Designing a minibinder for Pelistega suis cytochrome c

The target is a cytochrome c from Pelistega suis, possibly a single domain of the protein.

Target sequence: MKKILGAACMVLAASSVQAQSFQSTDDAIAYRQGAFQVLAAHVGRLRPVVRGQVPYNAEAVEDVVELIETLAELPWAGFGPGTEGGNSKKDIWANNKAFEDTRTQFIVNVKALKEAADKGDLELVKKSFNEVGQSCRTCHDNFRHKR

Starting binder, 94 residues: GFTAEDYEELMEALEEIAEETGEDFADFVEELKEEYGDDPDSIEDVLDDLNDWMLYHFFNVDDDAVDALLDSPTIQRLMREYYGGAGFSYMFIM

In silico complex, binder last:
């Protein structure tokens, strides 16, 4: 009976990915600001390509955009309840549905950029890159303080 | 903090870039001059408006002004002084 209980506990404790948690509000703020900074760095790698300053390499662009798509998912864990502060307006939490809708539109636009990159279609990449930018601006206009 | 010399250097750099690039940035610089005039105490508002303008135009494939702004030593210094380590990257940060 005790040995069966040990095995049952092991089955019930089957591994799952630990949800992101933060020790403090300051840690959550540092996390999301760092996540945006890393995202910004990789988005910046596309600008010379879409401006024709470097040759279009479809495989290299696919790799960068795949990374951007992954990075685009990361900042939001830092906006949980009780994480007010930094550059963020309180409306993120007070009007959370509007913030989540804006986040969703950004992620949709990044997925469209990924689809464009996968096709190797530079003109579609340029258009999708602009649409990603529009969603960045929309979120900032509504939810970011001036410093 | 910022000095009157910092404001003068910022506005000179913006005007120089406006002369070298497209009409959209030149129009923006004229709007800044109309809004803030010669008031050095407005430097932080100018930097914030510039950072927002850069975010809007960063994704515009035809825009030359963002590259000139990114390459300006004066504007790089002022952005780092105001936004810290983020510098220009602040335009993406929440």
């Amino acid at each position: 009976m005790k040995k069966i209980l040990g095995a049952a506990c092991m089955v019930l404790a089957a591994s799952s990915v630990q949800a992101q948690s933060f020790q403090s509000t300051d840690d959550a703020i540092a996390y999301r600001q760092g996540a945006f900074q890393v995202l910004a760095a990789h988005v910046g790698r596309l600008r010379p390509v879409v401006r024709g300053q470097v040759p279009y390499n479809a495989e290299a662009v696919e790799d960068v955009v795949e990374l951007i798509e992954t990075l685009a998912e990361l900042p939001w864990a830092g906006f949980g309840p009780g994480t007010e502060g930094g550059n963020s307006k309180k409306d993120i939490w007070a009007n959370n549905k509007a913030f989540e809708d804006t986040r969703t539109q950004f992620i949709v636009n990044v997925k469209a950029l990924k689809e464009a990159a996968d096709k190797g279609d530079l003109e579609l990449v340029k258009k999708s890159f602009n649409e990603v930018g529009q969603s960045c601006r929309t979120c900032h206009d509504n939810f970011r303080h001036k410093r | 903090g910022f000095t009157a010399e910092d404001y003068e250097e910022l506005m000179e750099a913006l005007e120089e870039i406006a002369e070298e690039t497209g009409e959209d940035f030149a129009d923006f610089v004229e709007e800044l001059k109309e809004e803030y005039g010669d008031d050095p105490d407005s430097i932080e508002d100018v930097l914030d408006d510039l950072n927002d303008w850069m975010l809007y135009h960063f994704f515009n494939v035809d825009d030359d002004a963002v590259d000139a702004l990114l390459d300006s030593p004066t504007i790089q210094r002022l952005m780092r002084e105001y936004y810290g380590g983020a510098g220009f990257s602040y335009m993406f940060i929440m």

The site is mostly helical. It includes nonpolar target residues such as F36, A40, V43, F129 and F143, and basic ones such as R47, R51, R137, R144, K146 and R147. All structures and binding effects here come from computation, with no experimental measurement. Each step swaps binder residues in the best design so far and is judged against it.

1. Y82→W/F92→M gives a predicted loss. In helix 5, W82 keeps tyrosine's contacts with target R147. In helix 6, F92 rested against target A40, whereas M92 finds no steady partner, so the missing ring is the likelier cause.

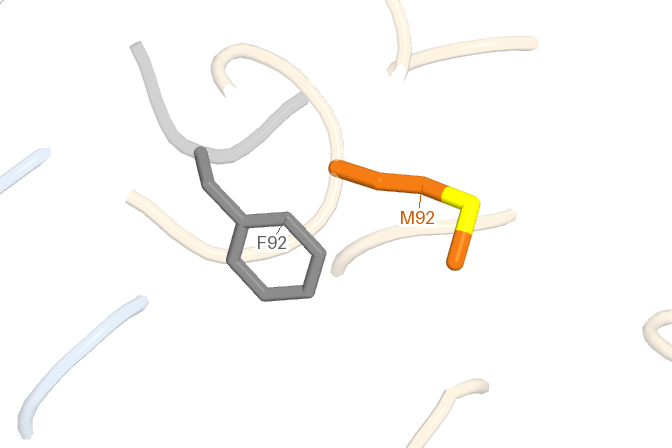
F92→M, with the old binder laid onto the new pose and no target residue near enough to draw; close-ups show old side chains in gray, new ones in orange and target residues in blue. These views use one predicted model apiece and draw its polar contacts as dashes; only those that persist from model to model count as bonds in the text.

2. With D49→K/F59→I/D67→K, the modelled interaction gets much weaker, and the binder cannot be placed reliably. D49 had formed a salt bridge with target K146, and D67 with R47 and R51, so lysines plausibly bring repulsion. The ring of loop residue F59, which covered target V43, F129 and G133, is also gone.

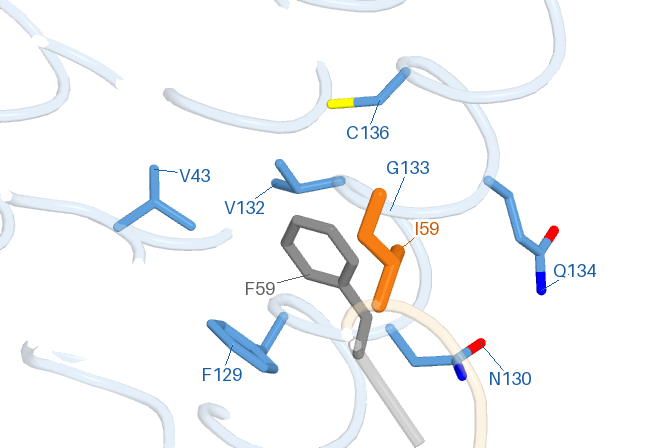
F59→I, with the variant laid onto the earlier pose, near target V43, F129 and G133.

3. F58→Y/G85→P is expected to enhance affinity, and both swaps are carried forward. In helix 3, Y58 keeps the packing and backbone hydrogen bond with target R47 but gives up G44 and F129. Binder position 85 only grazes target Q37 before and after. Proline may stiffen that loop, but the contacts do not explain the gain.

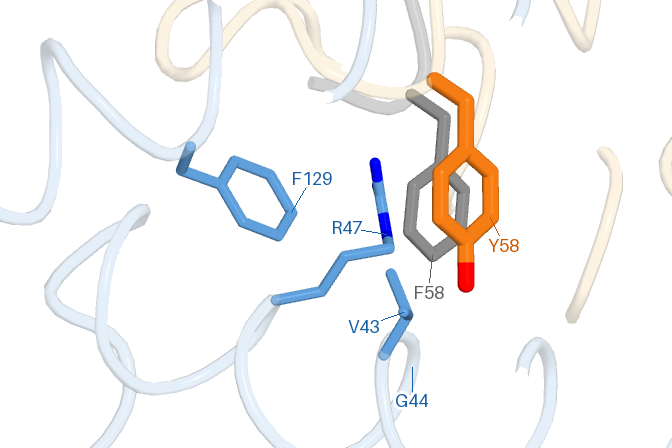
F58→Y beside target V43, G44, R47 and F129.

4. L14→I/L55→R leaves predicted binding about the same and is not kept. Position 14, in helix 1, has no steady target contact. In helix 3, L55 lay against target R137 and H140. R55 keeps H140 and forms a salt bridge with D141, but sits near the like charge of R144, so the effects may cancel.

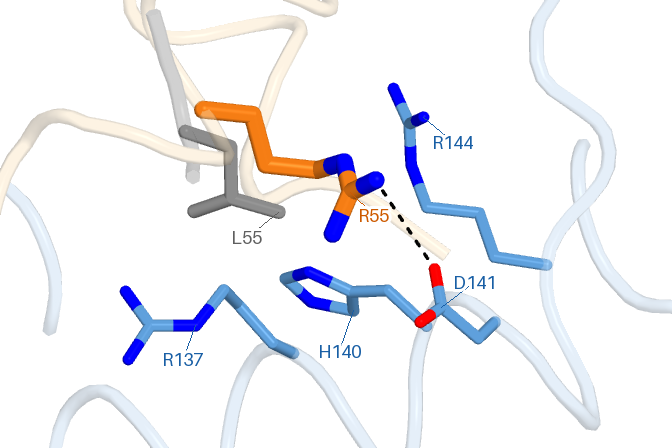
L55→R among target R137, H140, D141 and R144.

5. Y58→M/F92→I makes a much poorer predicted binder. M58 preserves the contacts with target R47. I92 gains a backbone hydrogen bond to target R144 but leaves A40, and binder Y90 lets go of target N87. A branched side chain may replace the flat ring poorly.

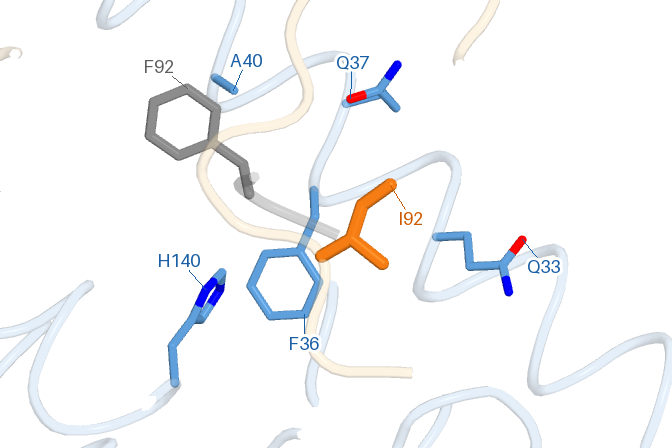
F92→I near target F36, A40 and H140.

6. D52→Y/D64→A/F92→Y is predicted to destabilize the complex greatly. Position 52 in helix 3 is marginal either way, but A64 in helix 4 forfeits a salt bridge with target R51. Y92 only skims A40 and its neighbours on the target, suggesting that a ring alone is not enough.

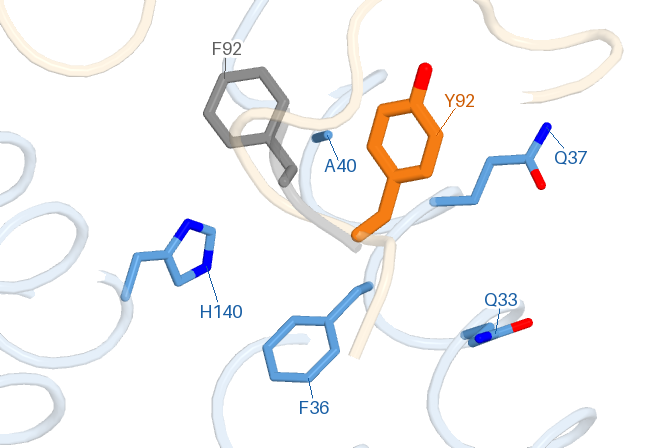
F92→Y near target Q33, F36, Q37, A40 and H140.

7. L55→Q/M94→Y is expected to reduce affinity. Q55 trades contact with target R137 for a hydrogen bond to H140. The binder's terminal M94 sat in a pocket of target F36, C139, H140 and F143, and Y94 additionally reaches F79 and R144. These richer contacts do not account for the loss, though the pocket may prefer a slim, flexible occupant.

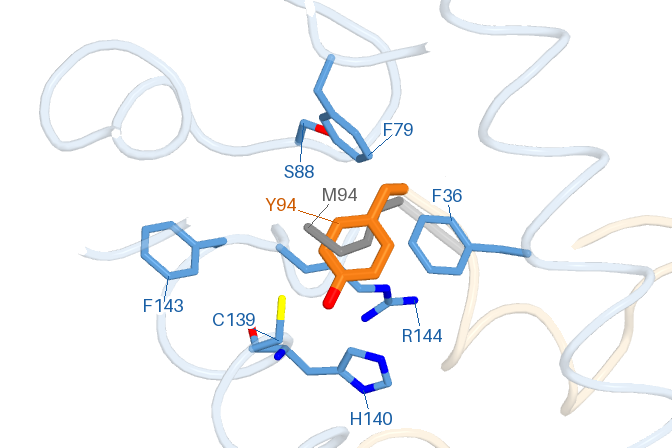
M94→Y among target F36, F79, C139, H140 and F143.

8. D48→G/V61→Y/F92→N brings a large predicted loss. Position 48 stays at the fringe of target R147, though glycine may loosen helix 3. Loop residue Y61 repeats valine's contacts with target V50, R51 and K126. Polar N92 abandons target A40, while binder Y90 loses its hold on target N87 and R144, pointing to a disturbed helix 6.

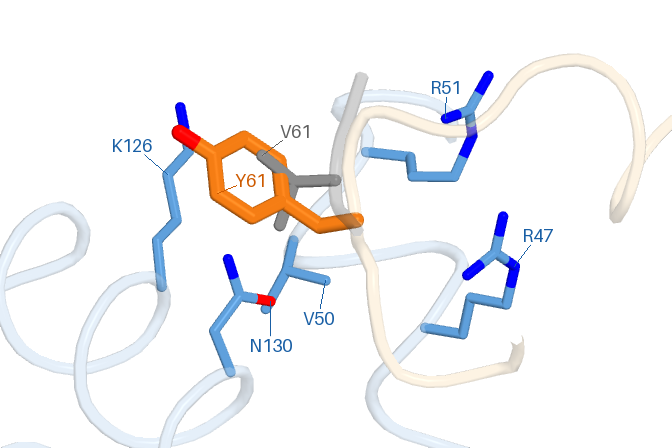
V61→Y beside target V50, R51 and K126.

9. After D48→E/I93→S, the modelled interaction is weaker. The longer E48 reaches target K146 and R147. Near the binder's end, S93 keeps the backbone hydrogen bond to target R144 but loses isoleucine's packing against Q33 and Q37, which may outweigh the added contacts.

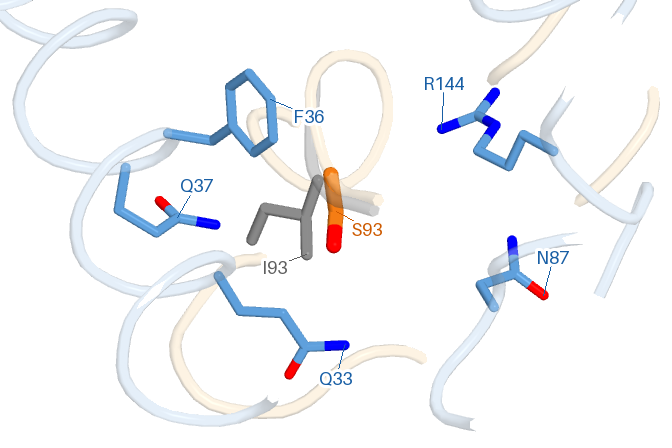
I93→S near target Q33, Q37 and R144.

10. Y58→D/M94→Q is expected to reduce affinity sharply, and no trustworthy binding arrangement emerges. D58 removes the ring that lay along target R47, and Q94 offers a polar amide to a largely nonpolar pocket. Either could be responsible.

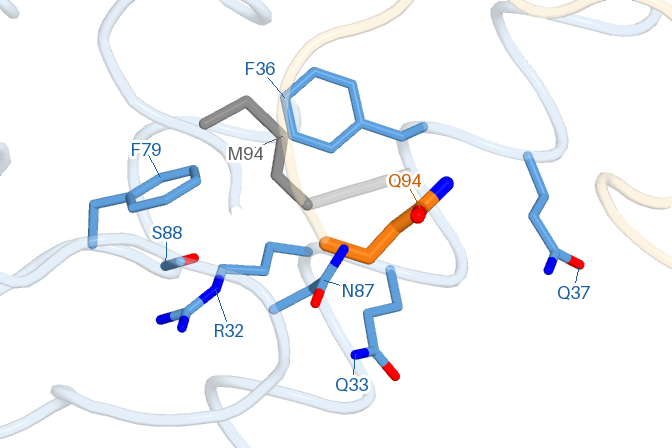
M94→Q with target F36, F79, N87 and S88.

11. Y56→S/D64→L yields a poorer predicted binder. In helix 3, S56 still touches and hydrogen-bonds to target R137, albeit with a smaller side chain. L64 cannot form aspartate's salt bridge with target R51, the clearer suspect.

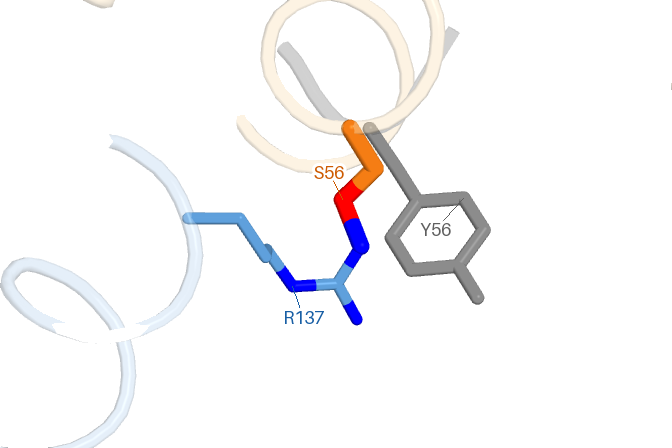
Y56→S beside target R137.

12. L55→V/F59→V/M94→F strongly destabilizes the predicted complex. V55 retains leucine's partners. V59 touches target N130 but no longer reaches V43, perhaps underfilling that patch. F94, like tyrosine earlier, extends to target F79 and R144, yet the set still fares badly.

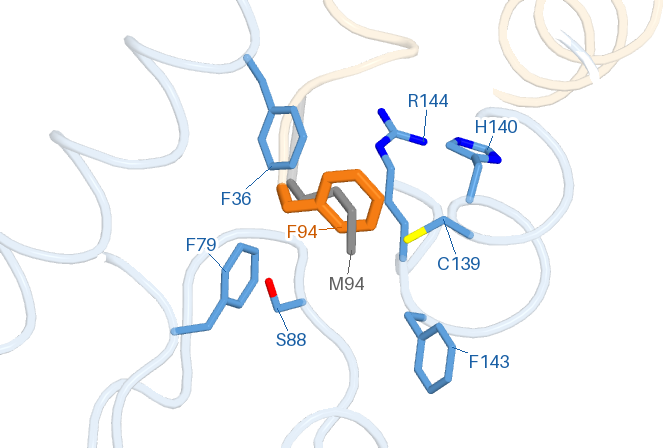
M94→F among target F36, F79, C139, H140 and F143.

13. For D67→E/A86→E/Y90→R, the predicted loss is large. E67 in helix 4 keeps the salt bridges to target R47 and R51 but drops the hydrogen bond to Q53. Loop residue 86 loses only a faint touch on target Q37. R90 gives up tyrosine's packing against target N87, R144 and R147, and its positive charge probably suits those arginines poorly.

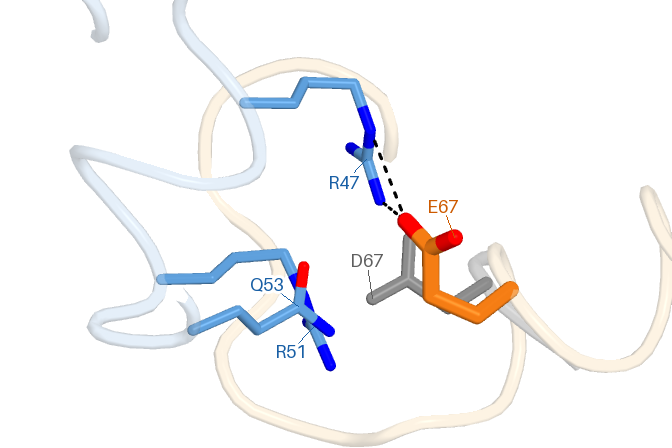
D67→E facing target R47, R51 and Q53.

14. L55→R/V61→E/D63→A produces a better predicted binder, and all three swaps are kept. R55 again pairs with target D141. E61 sheds valine's packing against target V50 and K126 but holds the backbone hydrogen bond to R51. A63 loses its own backbone bond to R51, while binder N60 gains one, and binder F92 now also meets target H140. Since the earlier step with R55 was neutral, the loop swaps or the combination may be what helps.

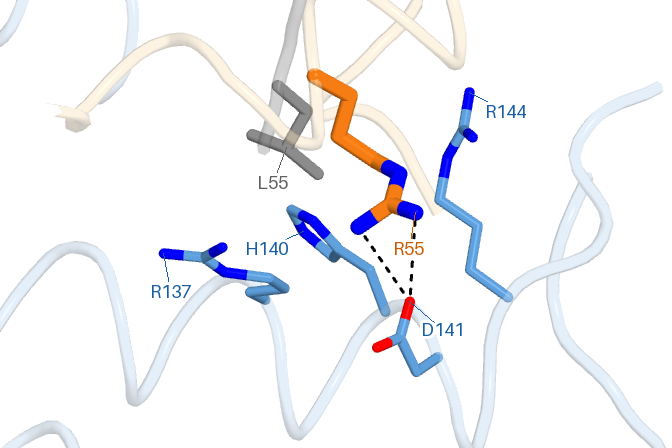
L55→R with target R137, H140, D141 and R144.

15. F59→T/A86→T/M94→T makes the modelled interaction far weaker, leaving its geometry uncertain. A86 was peripheral, but F59 covered target V43, F129, G133 and C136, and M94 filled the pocket by F36 and F143. Small, polar threonines probably satisfy neither site.

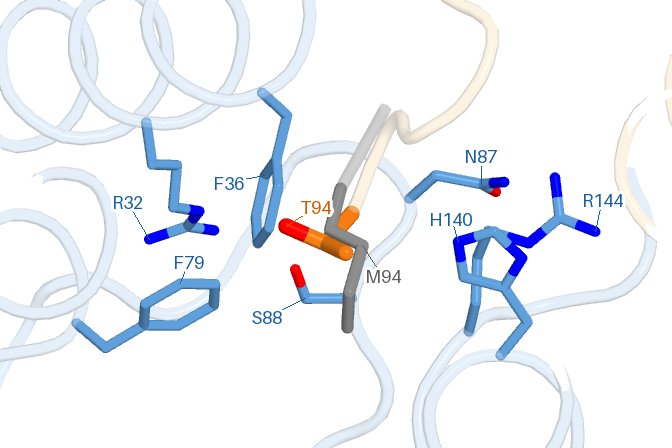
M94→T near target F36, F79, H140 and R144.

16. F59→W/S89→A/Y90→M is predicted to destabilize the complex. W59 keeps phenylalanine's contacts and adds target V132, and position 89 in helix 6 stays marginal. M90 retains only the backbone bond to target R144. Losing tyrosine's packing and hydrogen bonds with N87 and R147 seems the likeliest cost.

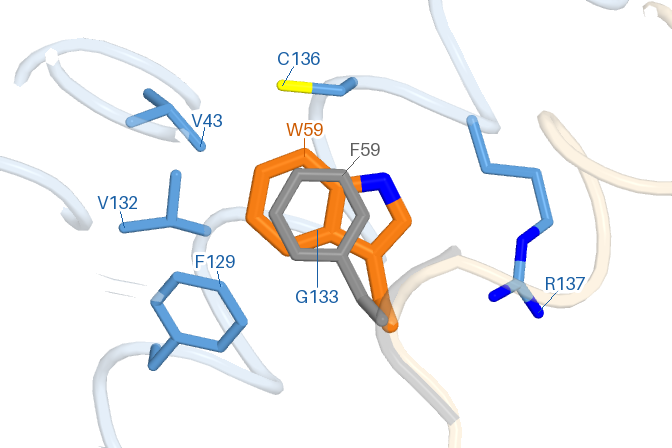
F59→W against target V43, F129, V132, G133 and C136.

17. D67→A/L70→Q/F92→P gives a far poorer predicted binder, with no dependable placement on the target. L70 in helix 4 only brushed target R47. A67, however, cannot pair with R47 and R51, and P92 removes the ring from A40 and H140 and may distort helix 6.

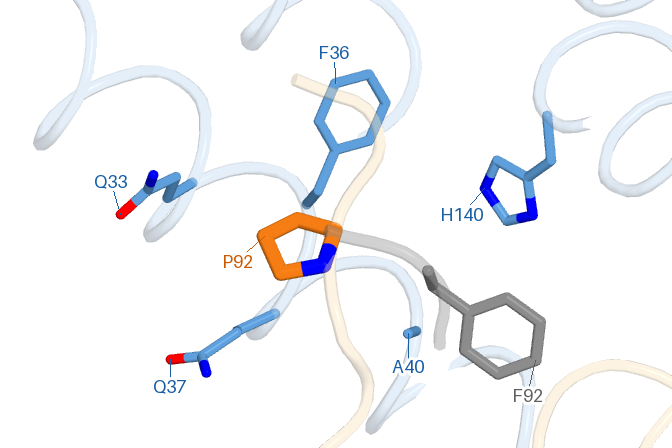
F92→P near target F36, A40 and H140.

18. F59→W/L70→Q/F92→T is expected to cut affinity substantially. Q70 gains a hydrogen bond to target R47, and W59 covers the same patch as phenylalanine, though without the backbone bond to N130. T92 leaves target A40 and H140, and binder Y90 and R55 lose target N87 and D141, respectively. Position 92 is again a suspect, though it is not isolated.

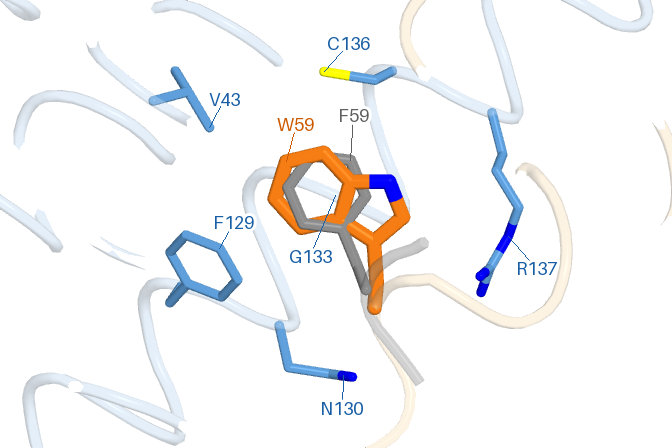
F59→W near target V43, F129, N130, G133 and C136.

The best design overall comes from step 14 and carries L55→R/F58→Y/V61→E/D63→A/G85→P. It is a far better predicted binder than the start, with a confidently modelled interface.

Final sequence: GFTAEDYEELMEALEEIAEETGEDFADFVEELKEEYGDDPDSIEDVLDDLNDWMRYHYFNEDADAVDALLDSPTIQRLMREYYGPAGFSYMFIM

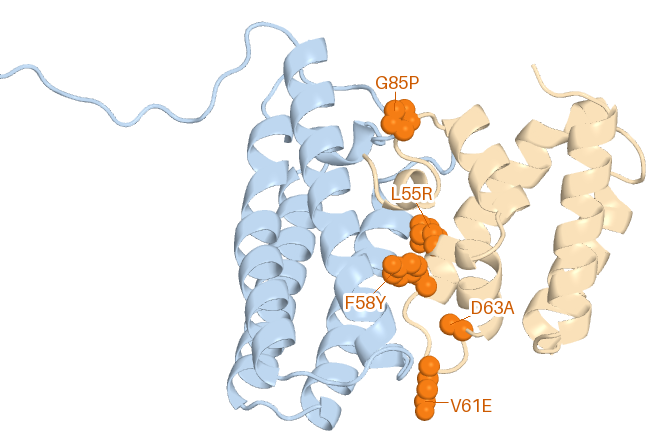
The final complex, with the target in pale blue, the binder in pale orange and side chains that differ from the start as orange spheres.

Because swaps always come in groups, preferences at single positions are inferences. The predictions favor three nonpolar anchors on the binder: F59 on the patch around target V43, F129 and G133, F92 against A40 and H140, and a flexible M94 in the pocket of F36, F79, C139 and F143. Every step that replaces one of these is a predicted loss, even when a larger ring adds contacts.

Around the anchors, the predictions favor acidic binder residues facing the target's basic ones: D49 at K146, D64 at R51, and D67 at R47 and R51. They also favor tyrosines at binder positions 56, 58 and 90, lying along target R137, R47 and R147, and nonpolar I93 against Q33. Binder R55, E61, A63 and P85 belong to favored combinations, without individual credit. The changes the predictions count against are shrinking, enlarging or adding polarity to the anchors, neutralizing or reversing the salt-bridging aspartates, and removing the ring at position 90.